The target is a bacterial CopC domain-containing protein.

Target sequence: MTPLKLKRLILFGAVIFMISPSPARGHAFPMRSEPRVGRTIVTSPQKVTIWFDGELEAAFSTIAVYNSSKQRIDKGNGRVNPSDATVLEVEIPPLPAGTYRVHWSVVAKDTHRTEGDFPFTVEGKFP

Starting antibody Fv, with the heavy and light chains each numbered sequentially: VH: QVQLVQSGAEVKKPGSSVKVSCKASGGTFNNKVVSWVRQAPGQGLEWMGGILPKLGLANYAQKFQGRVTITADESSAYMELSSLRSEDTAVYYCATGDIKDSSHYFEYWGQGTLVTVSS VL: DIQMTQSPSTLSASVGDRVTITCRASQNVYKHLAWYQQKPGKAPNLLIYKVSNLQTGVPSRFSGSGSGTEFTLTISSLQPDDLATYYCQQYDIGVTFGQGTKVEVK

Predicted starting complex, target first:
């Protein structure tokens, strides 16, 4: 099982390229997330969303959000989006300032598994 | 086509554990999910958890988290329930569904295994 | 946890009657709903998946409808072979069954 790697976008003159692992046959890897990997955000999000490059199996694909004390803080309703099988999402409550980690584990439709995690940070002063 | 054959009835004392088996007769589970569903006498159906045998990946209903362990190989699945109580007296079914539709509806069911928990 | 509530809990009907069983989910389960028939002393049998898709070998007198939070199983003309308990099941988040509807023949 190869861990997901996302490299920072680097601008060299007019050349921009993004380096990511090539998907193994049948694997699903994240293409994008909200919140973005490693981003600091000022508005507490209502949910975490991950877009994958392949369709996911809902029964064994999971997502959870943890605070810096490793306590789970999402609403327990993580799921593959019923209208788009490439999307994994979970709702979260209003979050205090701090750093959070998203843990995800997905099974692609051909039964191959991938997993990973990424951080995001909420700046304080939300209602 | 594929038949699910379960192990025989068991009588257990409170506080003990039980392990029920489920075998795919004439085949393997392949890309199937194997779930365990129980039914207490005169009561409805209650999902306990399931496993994708190809990956050894299990999930559990919250009610049973910590007391149930579901395992499998290519053609057999197992459910172990620990710290048995009288309310665990039930028929335990294994059932399969296909992973392809992100679906946990159950096309095939085993014959059921009666587990009786009494002093 | 998604609760599934069936109505009625028990019904009596005559051969030839139209029978309707309802199932209500505590939250939107989209079309991730199945129906099962269980005859006394037997394992359940799948009747319908994805709300309205009839499983192979199930008589055409069975039909399903609904979406979101409210679903219906209909038997257009009750037969003696339909004496059973019927369960709805959601499979949107986890798995939960309704409490069952026992159908008796008058």
């Amino acid at each position: 099982m190869t861990p997901l790697k996302l490299k920072r976008l680097i601008l060299f003159g007019a050349v921009i390229f993004m380096i990511s692992p090539s998907p193994a046959r049948g694997h699903a890897f994240p293409m994008r997330s909200e919140p973005r990997v490693g981003r600091t955000i000022v508005t507490s999000p209502q949910k975490v969303t991950i877009w994958f490059d392949g369709e996911l199996e809902a029964a064994f694909s999971t997502i959870a959000v943890y605070n810096s004390s490793k306590q789970r803080i999402d609403k327990g309703n993580g799921r593959v989006n019923p209208s788009d099988a490439t999307v994994l999402e979970v709702e979260i409550p209003p979050l205090p300032a701090g750093t959070y980690r998203v843990h995800w584990s997905v099974v692609a439709k051909d039964t191959h598994r991938t997993e990973g995690d990424f951080p995001f940070t909420v700046e304080g002063k939300f209602p | 086509q594929v038949q699910l054959v379960q192990s025989g009835a068991e009588v257990k004392k409170p506080g003990s554990s039980v392990k029920v088996s489920c075998k795919a007769s004439g085949g393997t589970f392949n890309n199937k999910v194997v779930s365990w569903v129980r039914q207490a006498p005169g009561q409805g159906l209650e999902w306990m958890g399931g496993i994708l045998p190809k990956l050894g990946l299990a999930n559990y209903a919250q009610k049973f988290q910590g007391r149930v362990t579901i395992t499998a190989d290519e053609s057999s699945a197992y459910m172990e329930l620990s710290s048995l109580r009288s309310e665990d007296t039930a028929v335990y079914y294994c059932a399969t569904g296909d992973i392809k539709d992100s679906s946990h509806y159950f096309e095939y069911w085993g014959q059921g295994t009666l587990v009786t928990v009494s002093s | 946890d998604i609760q599934m509530t069936q109505s009625p809990s028990t019904l009596s009907a005559s051969v030839g009657d139209r029978v309707t069983i309802t199932c209500r989910a505590s939250q939107n389960v989209y079309k991730h709903l199945a129906w099962y028939q269980q005859k006394p002393g037997k394992a359940p049998n799948l009747l319908i998946y994805k709300v309205s898709n009839l499983q192979t070998g199930v008589p055409s007198r069975f039909s399903g409808s609904g979406s979101g939070t409210e679903f219906t199983l209909t038997i257009s003309s009750l037969q003696p072979d339909d004496l059973a308990t019927y369960y709805c099941q959601q499979y949107d988040i986890g798995v939960t069954f309704g409490q069952g509807t026992k159908v008796e023949v008058k």

The structures and outcomes below all come from computer prediction, and none has been confirmed by experiment.

The first mutant changed heavy Leu57 to Ser, and it ranked worse than the starting design. In CDR-H2, the leucine had rested against the target's Phe60 and Arg113. Serine is short and polar, so it probably could not cover an aromatic ring the way leucine did. The mutant could not be placed reliably on the target, and the starting design remained the baseline.

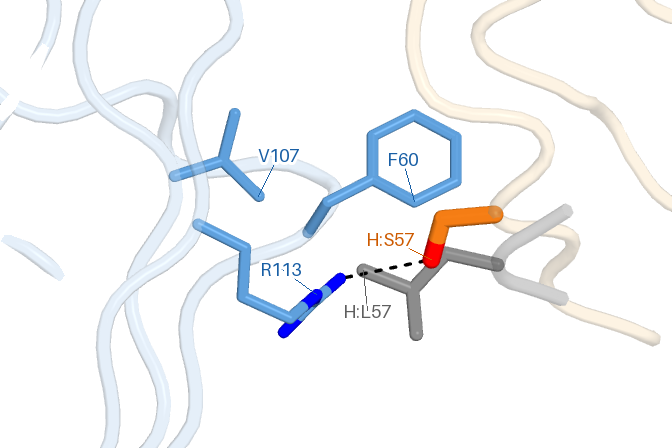
Heavy Leu57 to Ser beside target Phe60, Val107 and Arg113, with the old side chain in gray, the new one in orange and target residues in blue. Only one of the repeated predictions is pictured each time, with dashes for its possible hydrogen bonds; the text goes by what most predictions agree on, which may be fewer bonds.

Heavy Asn31 to Gly, in CDR-H1, was predicted to improve binding. The asparagine had leaned on the target's Thr111, which glycine only grazed, but new contacts appeared elsewhere. The backbone of heavy Ile99 formed a hydrogen bond to target Lys109, heavy Ser103 formed one to target Glu57, and light His32 met target Pro82. Removing the side chain may have let the neighboring loops settle closer. This mutant became the baseline.

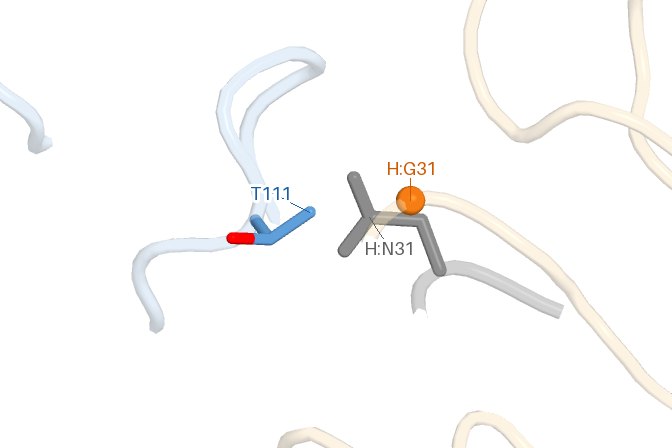
Heavy Asn31 to Gly, next to target Thr111.

The next mutant combined heavy Ile99 to Val, Asp101 to Leu and Ser103 to Ala, all in CDR-H3, with light Val51 to Ile in CDR-L2. It came out ahead in the prediction. Heavy Val99 kept isoleucine's contacts with target Glu57 and Thr111 and its backbone hydrogen bond to Lys109, and now also nestled against that lysine. Heavy Leu101 made a backbone hydrogen bond to the same lysine, where aspartate had made no lasting contact.

Heavy Ala103 gave up serine's hydrogen bond to target Glu57, but lay against the glutamate and bonded to it through its own backbone. Light position 51 had no consistent contact before or after. A snugger CDR-H3 is a plausible explanation, although no single replacement can take the credit. All four were carried forward.

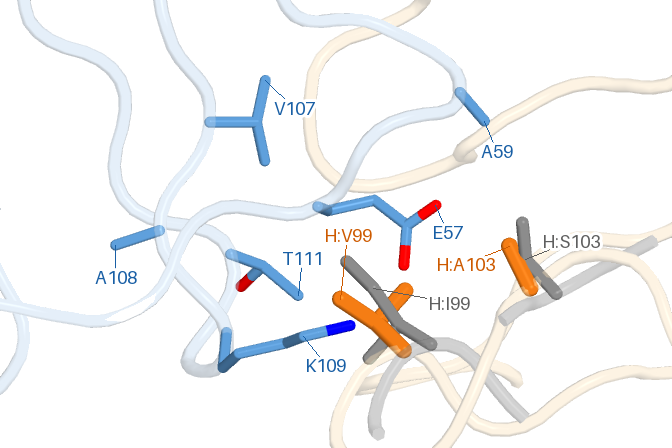
Heavy Ile99 to Val and Ser103 to Ala, among target Glu57, Ala59, Val107, Ala108, Lys109 and Thr111.

Heavy Ser102 to Thr was strongly disfavored by the calculation. This CDR-H3 serine had only brushed the target's Glu57 and Lys109, yet with threonine the complex had no dependable arrangement. Such light contacts do not explain so large a loss. Threonine branches right next to the backbone, which may have disturbed the shape of the loop. Serine stayed.

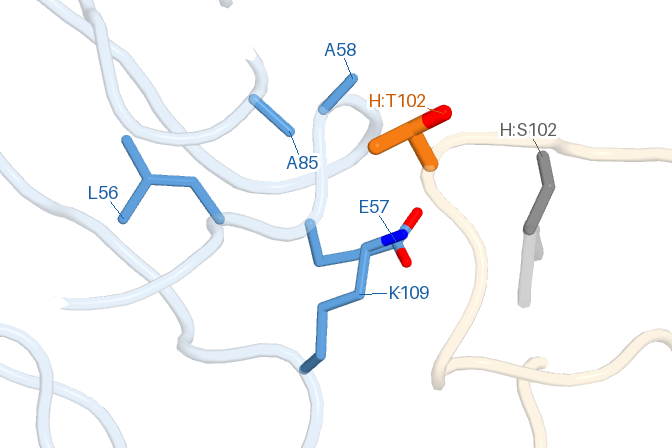
Heavy Ser102 to Thr, with target Leu56, Glu57, Ala58, Ala85 and Lys109.

Changing heavy Ile51 to Val left the ranking about where it was. Both side chains sat in CDR-H2 at the fringe of the target's Phe60, so the lost methyl group had apparently contributed little. The baseline kept isoleucine.

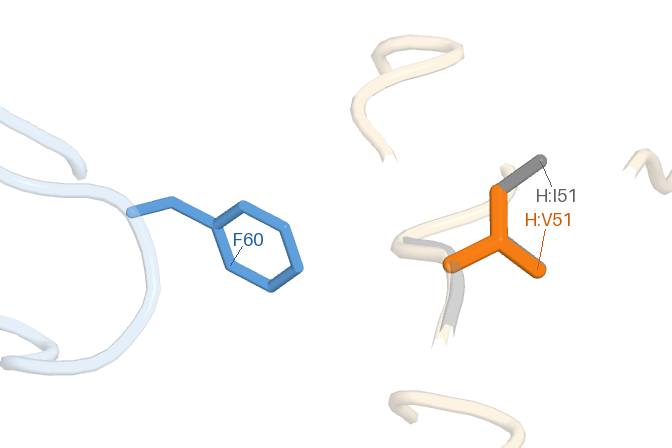
Heavy Ile51 to Val, near target Phe60.

Light Lys31 to Val also made no appreciable difference to the prediction, and was not kept. Neither residue made regular contact with the target from this spot in CDR-L1, which is probably why removing a positive charge mattered so little.

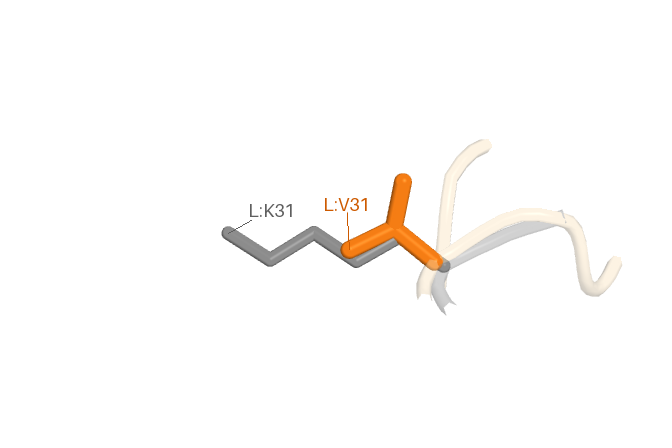
Light Lys31 to Val, with no target residue close enough to be drawn.

With heavy Val99 to Leu, the design ranked worse. Leucine still reached the target's Glu57 and Thr111, but lost both the close fit against Lys109 and the backbone hydrogen bond to it. The backbone bond from heavy Ala103 to target Glu57 disappeared too. In this setting, the longer, differently branched side chain may have nudged CDR-H3 out of position. Valine was retained.

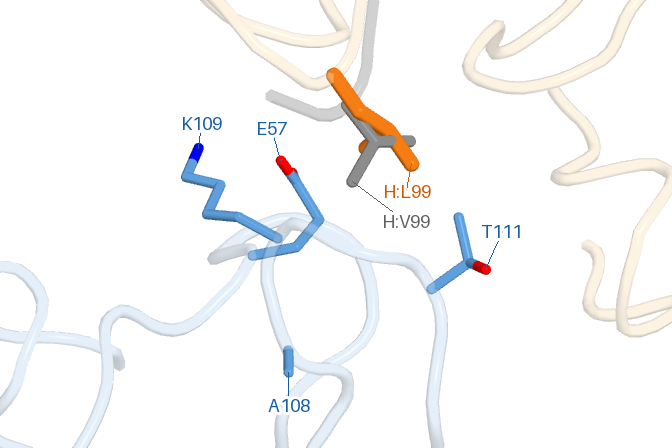
Heavy Val99 to Leu, surrounded by target Glu57, Ala108, Lys109 and Thr111.

Heavy His104 to Arg came out level with the baseline. Arginine took over histidine's CDR-H3 contact with the target's Ala59, while heavy Ala103 lost its backbone hydrogen bond to target Glu57. That bond could evidently go without much predicted cost, which points toward the lysine contacts as the likelier reason for the preceding mutant's drop. Histidine stayed in place.

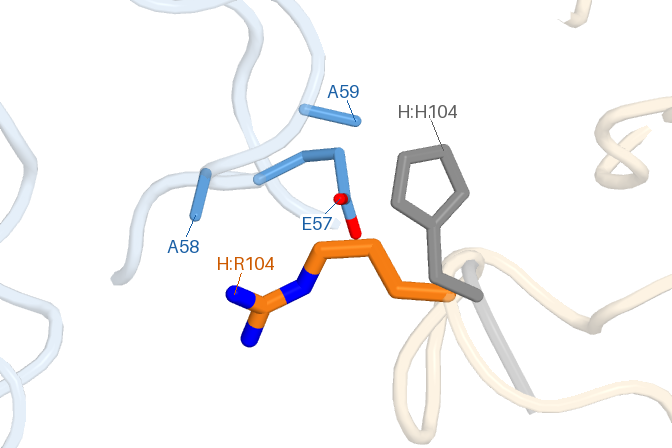
Heavy His104 to Arg, alongside target Glu57, Ala58 and Ala59.

The calculation was indifferent to light Ile93 to Gln, in CDR-L3. Isoleucine had made only glancing contact with the target's Arg79, and glutamine did the same. This peripheral position seemed to accept either a nonpolar or a neutral polar side chain, and the baseline was unchanged.

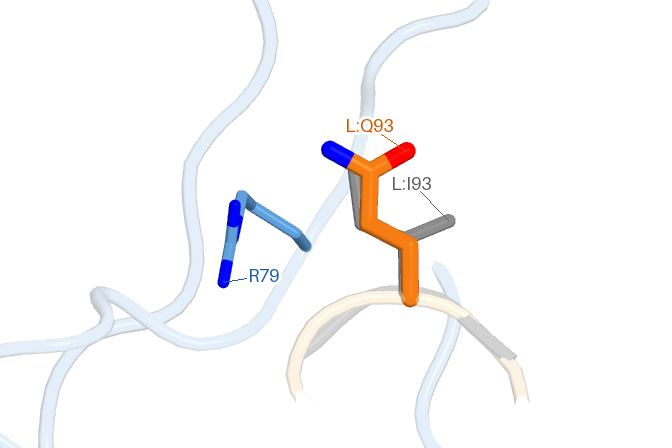
Light Ile93 to Gln, near target Arg79.

Light Tyr30 to Glu was predicted to impair binding severely. The CDR-L1 tyrosine had lain against the target's Pro82, and without it no trustworthy binding arrangement emerged. Aromatic rings make good partners for proline, offering a flat face to its ring. Glutamate has no such face and carries a charge that is costly to bury, which may account for the loss. Tyrosine was kept.

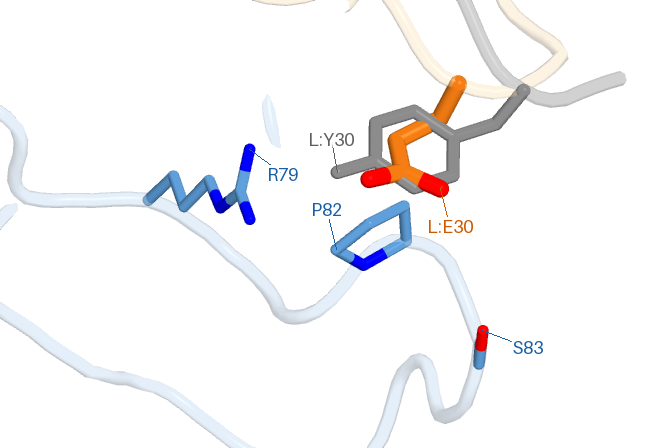
Light Tyr30 to Glu, with target Arg79, Pro82 and Ser83.

Heavy Tyr105 to Ile, in CDR-H3, was favored by the calculation. Neither side chain made a persistent contact with the target, and the neighboring heavy His104 actually lost its contact with target Ala59. The contacts therefore do not explain the gain, though an indirect effect on the loop's shape is possible. Isoleucine joined the baseline.

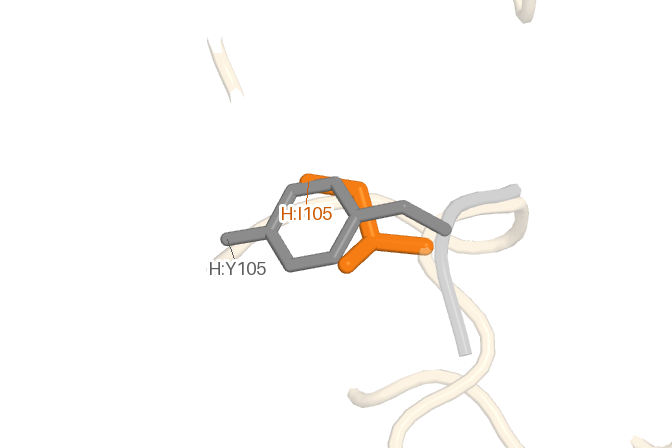
Heavy Tyr105 to Ile, with no target residue within drawing range.

Another mutant made four heavy-chain replacements: Gly31 to Ser and Val33 to Leu in CDR-H1, and Ile51 to Met and Asn59 to Asp in CDR-H2. It fell far behind in the prediction. Serine skimmed the target's Thr111 as glycine had, leucine kept valine's contact with target Phe60, and methionine lost isoleucine's faint touch on that ring.

Heavy Asp59 also stayed against the ring, but lacked asparagine's hydrogen bond to the backbone of target Ala59. An amide can donate a hydrogen bond and a charged carboxylate cannot, so this replacement is a reasonable suspect, though it was never tested alone. Elsewhere, heavy Lys54 gained contact with target Thr111, and heavy Ala103 no longer lay against target Glu57. None of the four was adopted.

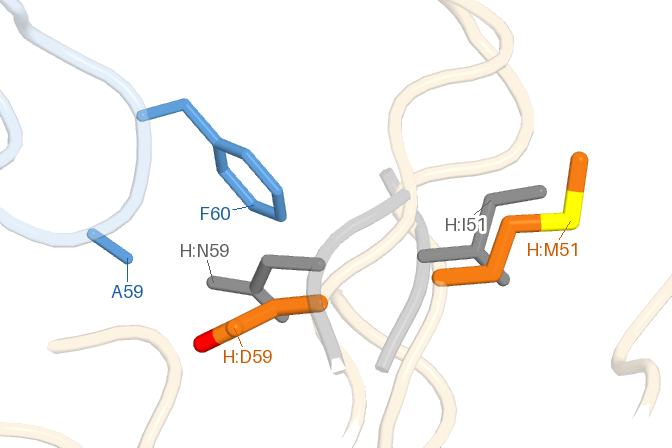
Heavy Asn59 to Asp and Ile51 to Met, by target Ala59 and Phe60.

Light Asp92 to Phe ranked worse than the baseline. The CDR-L3 aspartate had formed a salt bridge with the target's Arg79. Phenylalanine instead met target Pro82, while light His32 lost its own contact with that proline. The mutant seems to have given up a charge pair merely to swap one proline partner for another, and aspartate remained.

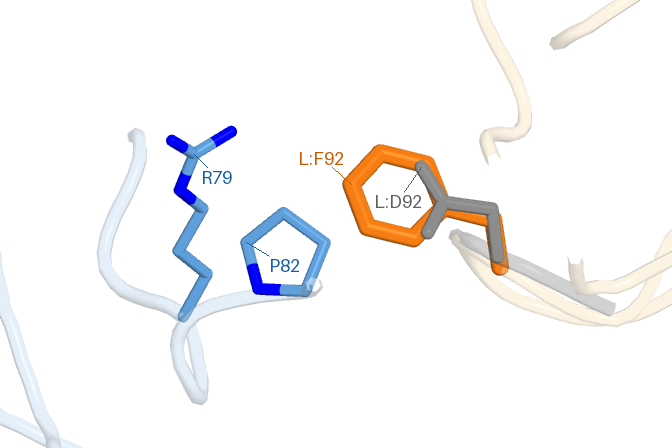
Light Asp92 to Phe, with target Arg79 and Pro82.

Heavy Val99 to Leu was tried again, now on the baseline containing heavy Ile105, and it ranked about the same. Leucine again touched target Glu57 and Thr111 without fitting against Lys109, but this time the backbone hydrogen bond to the lysine survived. The contrast suggests that this bond mattered more than the side-chain contact, and that leucine's effect depended on the rest of the loop. Valine was still carried forward.

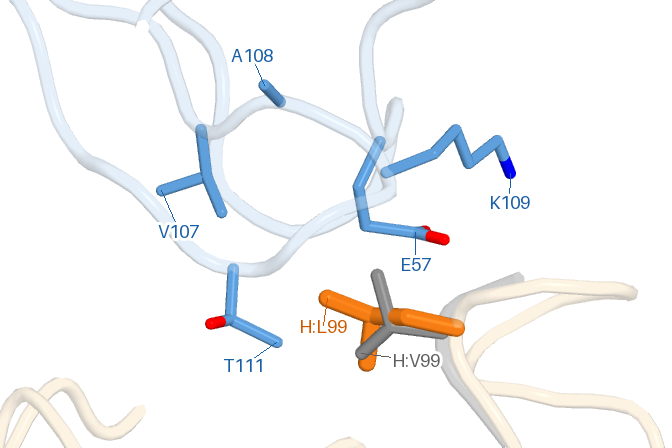
Heavy Val99 to Leu, amid target Glu57, Val107, Ala108, Lys109 and Thr111.

Heavy Gly50 to Asn and Val99 to Asn were then combined with light Asp92 to Ile and Ile93 to Lys, and the mutant ranked far worse. In CDR-H2, heavy Asn50 pressed against the target's Phe60, which glycine had scarcely reached. Heavy Asn99 lost all of valine's contacts, including the backbone bond to target Lys109. Light Ile92 traded the salt bridge with target Arg79 for contact with Pro82, and light Lys93 lost the slight touch on that arginine.

The surrounding interface shifted as well. Heavy Leu52 reached target Thr111, heavy Leu55 moved from target Val107 to Arg113, and heavy Leu101 regained a backbone bond to target Lys109 that had lapsed in the baseline. Meanwhile, heavy Lys54 lost its hydrogen bond to target Thr111, and heavy Asn59 left target Phe60. Losing anchors on both chains probably outweighed the gains, but the blame cannot be divided among the replacements. All were discarded.

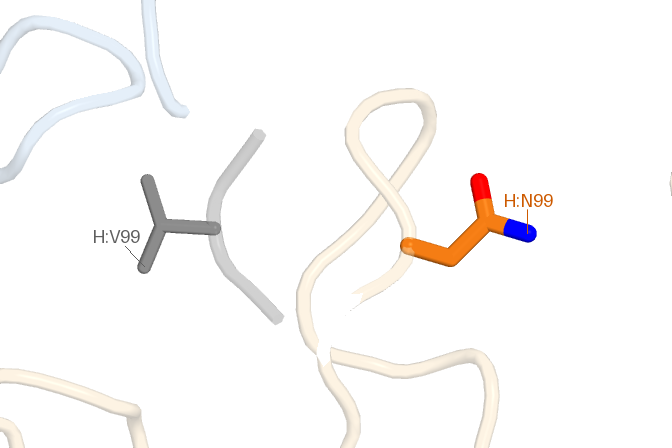
Heavy Val99 to Asn, with the old binder laid onto the new pose and no target residue near enough to be drawn.

Heavy Ser102 to Asn neither helped nor hurt noticeably in the prediction, and was not kept. Like serine, asparagine only skirted the target's Glu57 and Lys109. Its tolerance suggests that threonine's problem was its branching near the backbone more than its size, although the two were tested on different baselines.

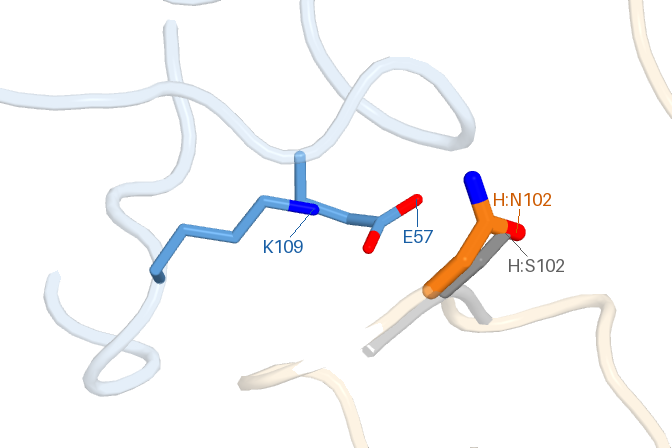
Heavy Ser102 to Asn, near target Glu57 and Lys109.

The best design overall carried heavy Asn31 to Gly, Ile99 to Val, Asp101 to Leu, Ser103 to Ala and Tyr105 to Ile, together with light Val51 to Ile. It ranked far better than the starting design, and its interface was predicted with moderate confidence.

Final sequence: VH: QVQLVQSGAEVKKPGSSVKVSCKASGGTFNGKVVSWVRQAPGQGLEWMGGILPKLGLANYAQKFQGRVTITADESSAYMELSSLRSEDTAVYYCATGDVKLSAHIFEYWGQGTLVTVSS VL: DIQMTQSPSTLSASVGDRVTITCRASQNVYKHLAWYQQKPGKAPNLLIYKISNLQTGVPSRFSGSGSGTEFTLTISSLQPDDLATYYCQQYDIGVTFGQGTKVEVK

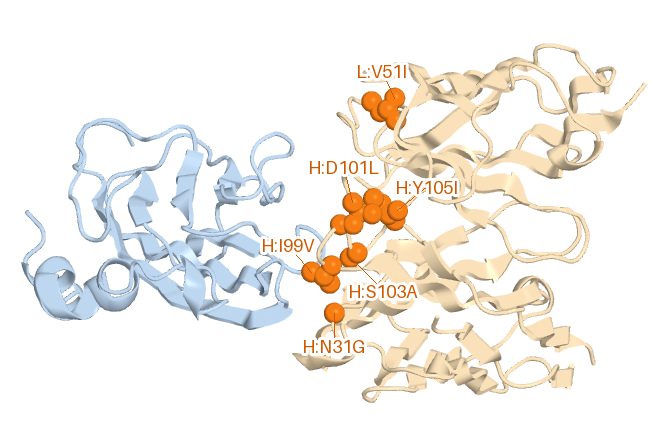
The whole final complex, with the target in pale blue, the binder in pale orange and the side chains that differ from the start as orange spheres.

Against this target, the predictions favor nonpolar cover for Phe60, supplied here by heavy Val33, Leu52 and Leu57. Beside that patch, heavy Asn59 both touched the ring and bonded to the backbone of target Ala59. Heavy Leu55 met target Val107 and heavy Lys54 bonded to target Thr111, although neither was varied.

Around the target's Glu57, Lys109 and Thr111, the predictions favor a closely fitting CDR-H3, with a compact nonpolar residue at heavy 99 whose backbone can bond to the lysine. The best design also had alanine at heavy 103, and benefited from glycine at heavy 31 and isoleucine at heavy 105, probably indirectly. On the light chain, they favor an aromatic ring at position 30 for target Pro82, joined by His32, and an acid at position 92 for target Arg79.

The calculations argue against a small polar residue at heavy 57, threonine at heavy 102, an acid at light 30 and the loss of the charge at light 92. Aspartate at heavy 59 and asparagine at heavy 99 are also suspect, though they appeared only in combinations. The single replacements at heavy 51 and 104 and light 31 and 93 changed little, making these the likeliest places to allow variation.